Scientist: The target is an ArsR/SmtB family transcription factor from Facklamia lactis: MNYEKLSDTLKSIADPNRLQIIELLSCGGLKACEILEFFNFSQPTLSYHMKVLCSEDLVHKSKEGRWIFYTLNEDKIAEIDSHLHQIFTKDKDHCLCDPIIKQRKKEKSND

The starting binder is a nanobody: QVQLVESGGGLVQPGRSLRLSCAASGYDDSIALMAWYRQAPGKQRELVASILRLGRTNYADSVKGRFTISRDNGKNTVYLQMNSLKPEDTAVYYCNVNIRKYWGQGTQVTVSS

Computed backbone of the complex, before any changes:
Amino acid sequence: MNYEKLSDTLKSIADPNRLQIIELLSCGGLKACEILEFFNFSQPTLSYHMKVLCSEDLVHKSKEGRWIFYTLNEDKIAEIDSHLHQIFTKDKDHCLCDPIIKQRKKEKSND
Amino acid sequence: QVQLVESGGGLVQPGRSLRLSCAASGYDDSIALMAWYRQAPGKQRELVASILRLGRTNYADSVKGRFTISRDNGKNTVYLQMNSLKPEDTAVYYCNVNIRKYWGQGTQVTVSS
């Protein structure tokens, strides 16, 4: 995973409907008709959203008999979550203000 | 273990209101989907209303404009405000979390003169 690929994946979920679909699928895999019970959009609209999510490997599409079944790619979700967590985490040792804070602490303890 | 406790059912006259509540316990995290289903005698259980974590709601056509679902994520509790009740709303109402996974025992709502 690099920054470009992570950005493309994040763009695919930066949509209110796709965020809600992902959260619904966190309850477990669902048939297309089951997903539509929870949304007001048409089957072609659902198909479009699922195509976007599948193209970024966030959702797996499979066939169960004549029904289309969607599941979250839990490994991909965990990978994105880990990268975002690391990016958002403050680095105490490399903070831009850290040299100033260390100098101020040193002055206080010499007092 | 997960437990769902429904309350607020009862016998009311047509045109009156009831508020159902359901508290979920045994969950460590907030719940993604909370929903109310109902089952009238001799009929299949049907989805009445659902609500996602950030407040997206969906309603059966038969209750739109009359019923309002809401949730309190801090208490893992879902509510159903039922206004302008009709005899057709008579059913056992079930609390559900995570799409058919966990069910309460149900609370009876009876709307009659």

Where do they meet?

Colleague: At a mostly helical site, where the target's hydrophobic Leu24, Cys27, Leu30 and Phe38 lie alongside its polar Gln20, Glu23, Glu34 and Glu37. Numbering is sequential along each chain rather than by antibody convention. The structures are predictions, and every shift in binding is a computer model's assessment of them, not a measurement.

Scientist: What does valine in place of Ile99 do in the binder's CDR3?

Colleague: The modelled interface improves, and this variant becomes the incumbent, the design that subsequent changes build on. Isoleucine touches the target's Leu24, Cys27, Leu30 and Phe38, and valine keeps all but Leu30. Contacts alone don't explain the gain, though the smaller branched side chain may fit more easily.

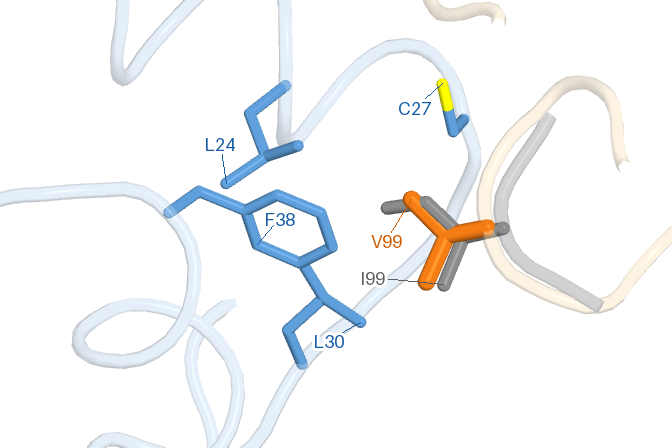
Valine (orange) in place of Ile99 (gray), with target Leu24, Cys27, Leu30 and Phe38 in blue. These views use one predicted model apiece and draw its polar contacts as dashes; only those that persist from model to model count as bonds in the text.

Scientist: And valine in place of Leu52 with alanine in place of Asn58, both in CDR2?

Colleague: That pair is predicted to diminish binding sharply. In the incumbent, Leu52 rests against target Gln20, while Asn58 touches target Phe38 and hydrogen-bonds to the Glu37 backbone. The variant has no reliable docking position, and the pair alone cannot show which change is responsible.

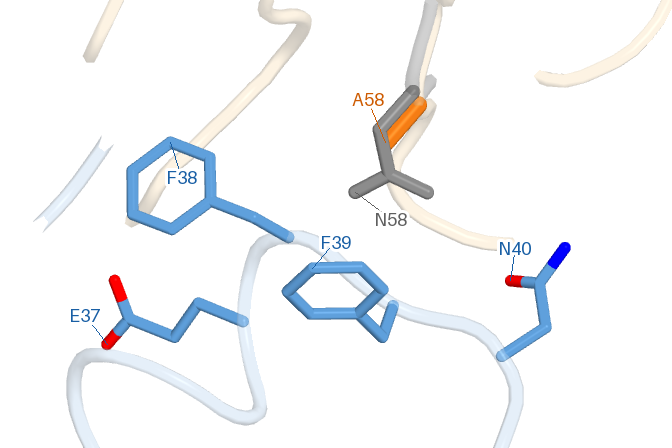
Alanine in place of Asn58, near target Glu37 and Phe38.

Scientist: What about just glutamate in place of Asn58?

Colleague: It underperforms badly in silico, with no dependable pose. Glutamate cannot donate asparagine's hydrogen bond to the target backbone, and its charge may be unwelcome beside target Glu37.

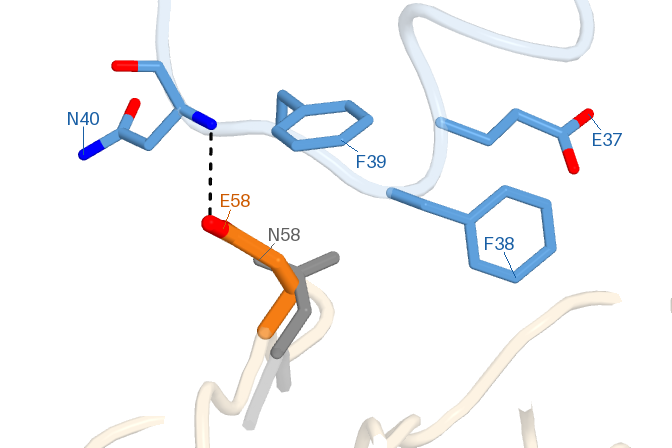
Glutamate in place of Asn58, near target Glu37 and Phe38.

Scientist: Aspartate in place of Ser50, also in CDR2?

Colleague: The modelled interface deteriorates severely, leaving the binder's placement uncertain. Serine lies against target Phe38, and burying a carboxylate beside that ring is probably costly.

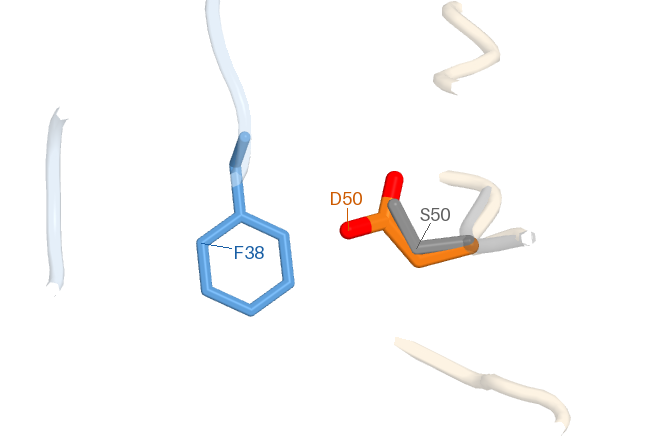
Aspartate in place of Ser50, overlaid on the earlier pose beside target Phe38.

Scientist: Take phenylalanine in place of Ser50 and serine in place of Arg56 in CDR2, plus lysine in place of Arg100 in CDR3.

Colleague: That variant is inferior by the score. Phe50 still meets target Phe38. Ser56 keeps a hydrogen bond to target Gln20 but loses arginine's packing against Gln20 and Phe39. The salt bridge from position 100 moves from target Glu34 to Glu37, and binder Asn58 loses its bond to the target backbone. No single change can be blamed.

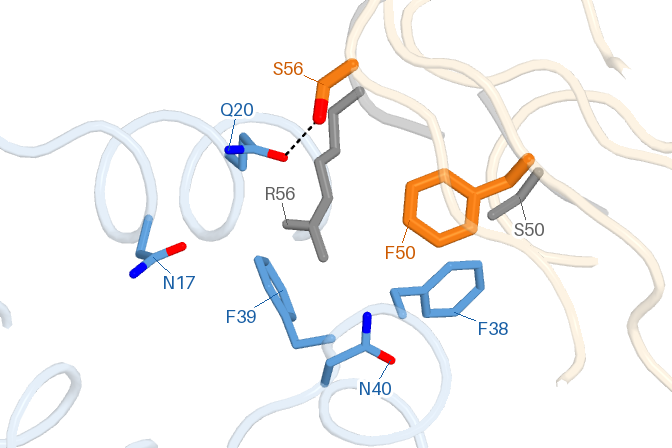
Serine in place of Arg56 and phenylalanine in place of Ser50, with target Gln20, Phe38 and Phe39.

Scientist: How about phenylalanine in place of Leu52, alanine in place of Asn58 and isoleucine in place of Val99?

Colleague: Together they are expected to reduce affinity. Phe52 reaches beyond target Gln20 to Glu23, Leu24, Phe38 and Phe39, and binder Arg56 gains a hydrogen bond to target Asn17. However, Ala58 gives up the bond to the target's Glu37 backbone, and Ile99 trades target Phe38 for Leu30. Those losses may outweigh the broader packing.

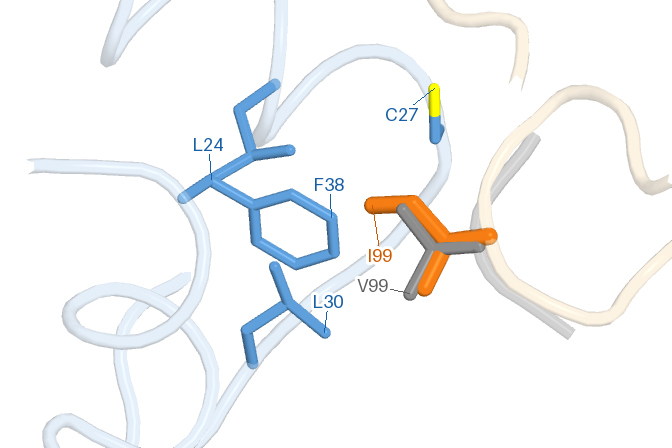
Isoleucine in place of Val99, among target Leu24, Cys27, Leu30 and Phe38.

Scientist: And valine in place of Leu52 alone?

Colleague: It is far inferior by the score, and no trustworthy pose emerges. Valine is shorter and branches nearer the backbone, so it may fall short of target Gln20, which leucine reaches.

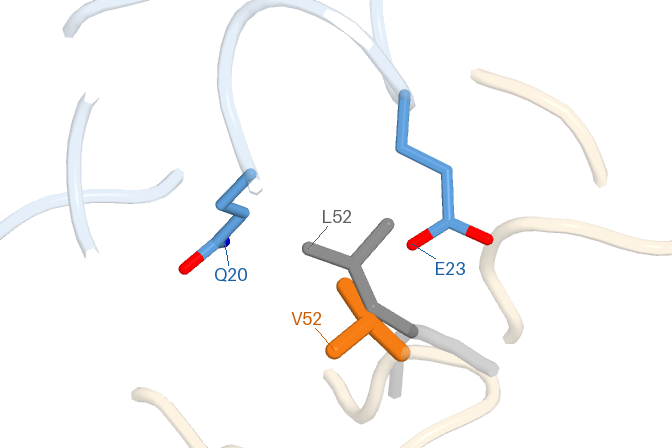
Valine in place of Leu52, near target Gln20 and Glu23.

Scientist: What of histidine in place of Ala32 in CDR1, phenylalanine in place of Leu52, and glutamine in place of Asn98 in CDR3?

Colleague: This combination is predicted to boost binding and becomes the incumbent. Alanine only touches target Glu23, whereas histidine also hydrogen-bonds to it and extends to Ser26 and Cys27. Phe52 covers target Glu23 and Leu24 as well as Gln20, while Gln98 keeps the contact with target Cys27. Fuller coverage of this helix plausibly helps, though the credit cannot be divided.

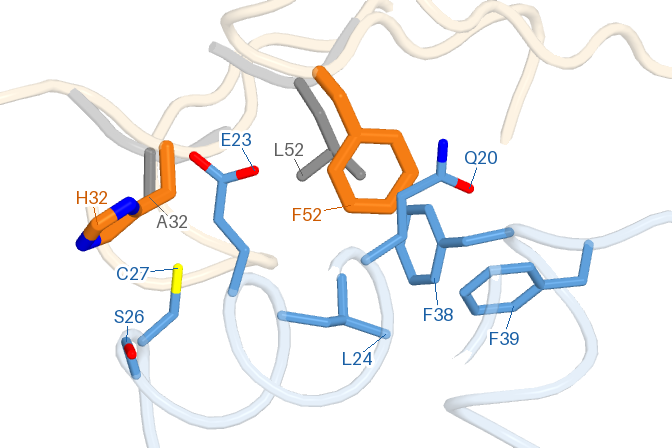
Histidine in place of Ala32 and phenylalanine in place of Leu52, along target Gln20, Glu23, Leu24, Ser26 and Cys27.

Scientist: Methionine in place of Val99?

Colleague: It underperforms heavily in silico. In this incumbent, valine touches target Cys27, Leu30 and Phe38, and methionine adds Leu24. Meanwhile, binder His32 gains a hydrogen bond to target Ser26 but stops packing against Ser26 and Cys27. The longer, flexible side chain may disturb the neighbouring fit.

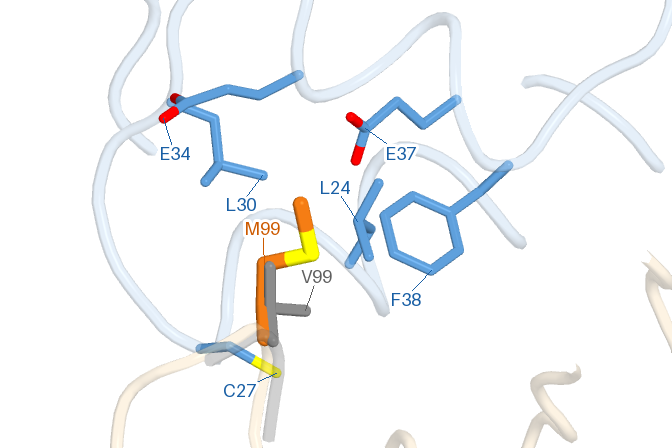
Methionine in place of Val99, among target Leu24, Cys27, Leu30 and Phe38.

Scientist: Tryptophan in place of Phe52?

Colleague: That is expected to reduce affinity greatly. Tryptophan retains target Gln20, Glu23 and Leu24 and adds Phe39, while binder His32 swaps packing for a hydrogen bond at target Ser26. These contacts don't explain so large a drop, although the bigger ring may be awkward to accommodate.

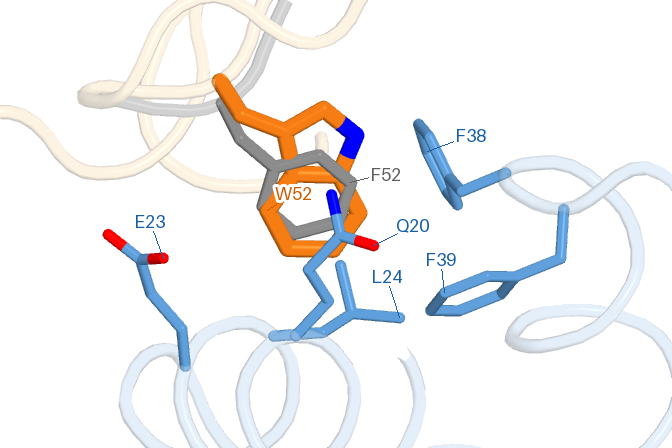
Tryptophan in place of Phe52, with target Gln20, Glu23, Leu24 and Phe39.

Scientist: Threonine in place of Phe52?

Colleague: The modelled interface deteriorates drastically, with no well-defined pose. A short polar side chain probably cannot replace the ring's coverage of target Gln20, Glu23 and Leu24.

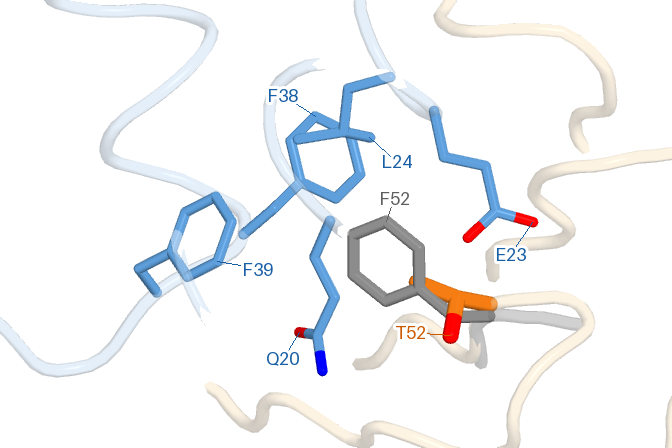
Threonine in place of Phe52, near target Gln20, Glu23 and Leu24.

Scientist: Consider methionine in place of Leu33 in CDR1, with valine in place of Asn58.

Colleague: They are predicted to diminish binding substantially. Both still touch target Phe38, but Met33 loses target Leu24, and Val58 lacks the hydrogen bonds that asparagine makes in this incumbent, to target Asn40 and the Phe38 backbone. Binder Arg53 also loses its salt bridge with target Glu23. Any of these losses could contribute.

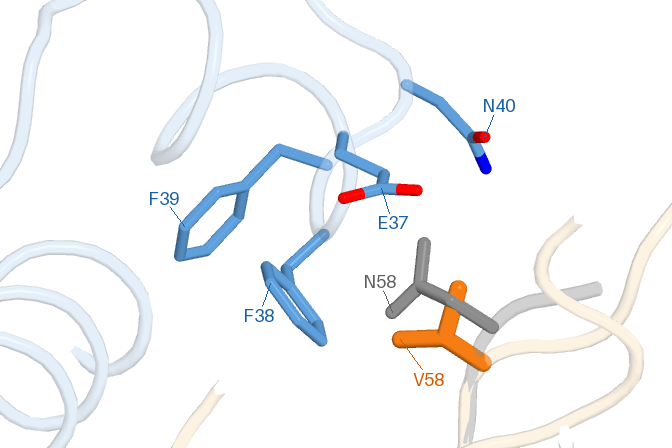
Valine in place of Asn58, beside target Phe38 and Asn40.

Scientist: Lysine in place of Arg56 and lysine in place of Arg100?

Colleague: This variant outperforms the incumbent in silico and replaces it. Lys56 stays against target Gln20 without arginine's hydrogen bond. Arg100 forms salt bridges with target Glu34 and Glu37, while Lys100 keeps only the latter. Both positive charges survive, but the contacts offer no clear reason for the gain.

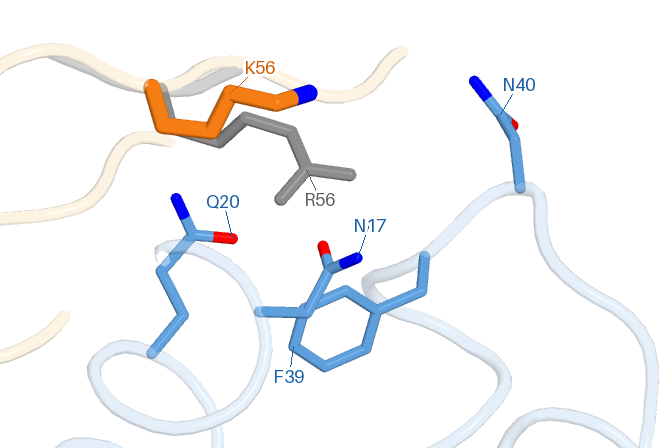
Lysine in place of Arg56, near target Asn17 and Gln20.

Scientist: What happens with arginine in place of His32, isoleucine in place of Ser50 and glycine in place of Phe52?

Colleague: The result is far inferior by the score and cannot be placed reliably. It removes the histidine that bonds to target Glu23 and the ring covering target Gln20, Glu23 and Leu24, while adding bulk where serine meets target Phe38. Their separate effects are unresolved.

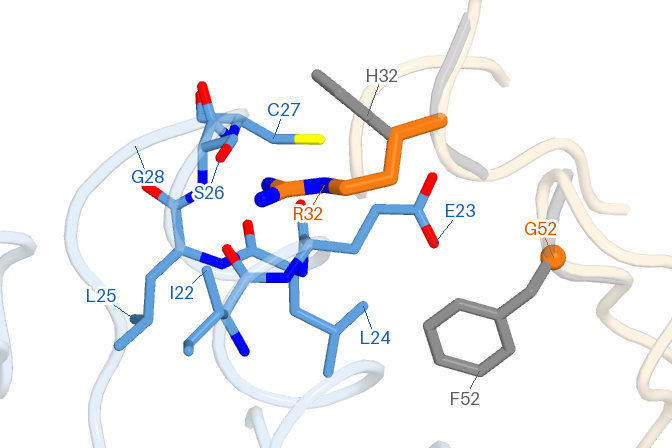
Arginine in place of His32 and glycine in place of Phe52, overlaid on the earlier pose near target Glu23, Leu24, Ser26 and Cys27.

Scientist: Glycine in place of Lys56?

Colleague: Predicted binding is essentially unchanged, so the incumbent keeps lysine. Glycine only grazes target Gln20, where lysine rests against it. Elsewhere, binder Phe52 gains target Phe39, and target Leu24 exchanges binder Leu33 for Val99. The lysine side chain seems dispensable, perhaps because these adjustments compensate.

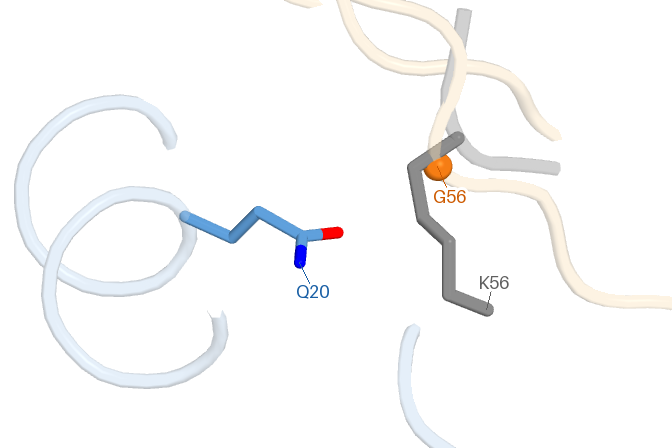
Glycine in place of Lys56, beside target Gln20.

Scientist: Serine in place of Phe52?

Colleague: It is expected to reduce affinity steeply, and no convincing pose remains. Like threonine, serine is probably too small and polar to span target Gln20, Glu23 and Leu24.

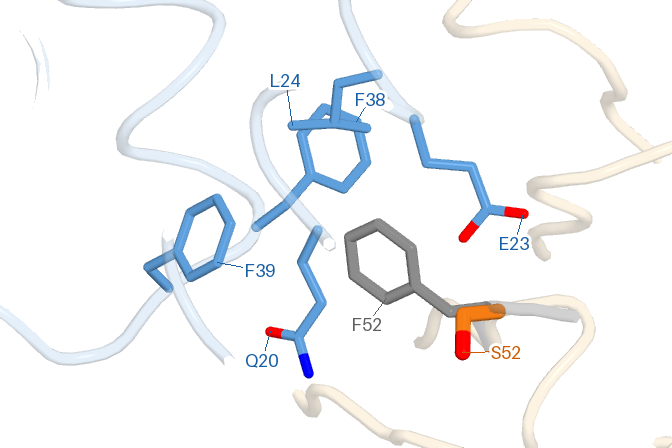
Serine in place of Phe52, overlaid on the earlier pose near target Gln20, Glu23 and Leu24.

Scientist: Which design comes out best overall?

Colleague: The one carrying His32, Phe52, Lys56, Gln98, Val99 and Lys100. It is far superior to the start by the score, and its interface is confidently predicted: QVQLVESGGGLVQPGRSLRLSCAASGYDDSIHLMAWYRQAPGKQRELVASIFRLGKTNYADSVKGRFTISRDNGKNTVYLQMNSLKPEDTAVYYCNVQVKKYWGQGTQVTVSS

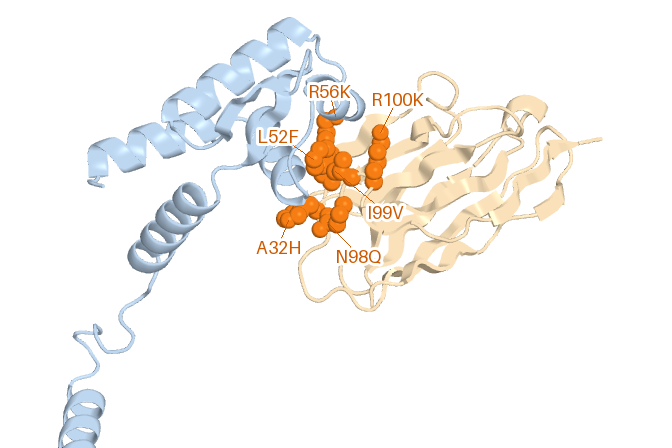
The whole final complex, with the target pale blue, the binder pale orange and the changed side chains as orange spheres.

Scientist: So what does this target want from a binder?

Colleague: The predictions favor hydrophobic side chains of the proper size: phenylalanine at binder position 52, against target Gln20, Glu23 and Leu24, and compact valine at 99, against target Cys27, Leu30 and Phe38. They also favor keeping the binder's small, neutral Ser50 beside target Phe38, and Asn58 for bonding to the nearby target backbone. Binder Leu33 and framework Leu47 complete the packing around that ring.

The favored design meets target Glu23 with His32 and Arg53, and target Glu37 with Lys100, though none of these is tested alone. Position 56 appears more forgiving. The predictions argue against acidic residues at 50 or 58, methionine at 99, and either small side chains or tryptophan at 52. Extra contacts alone do not ensure a better modelled interface.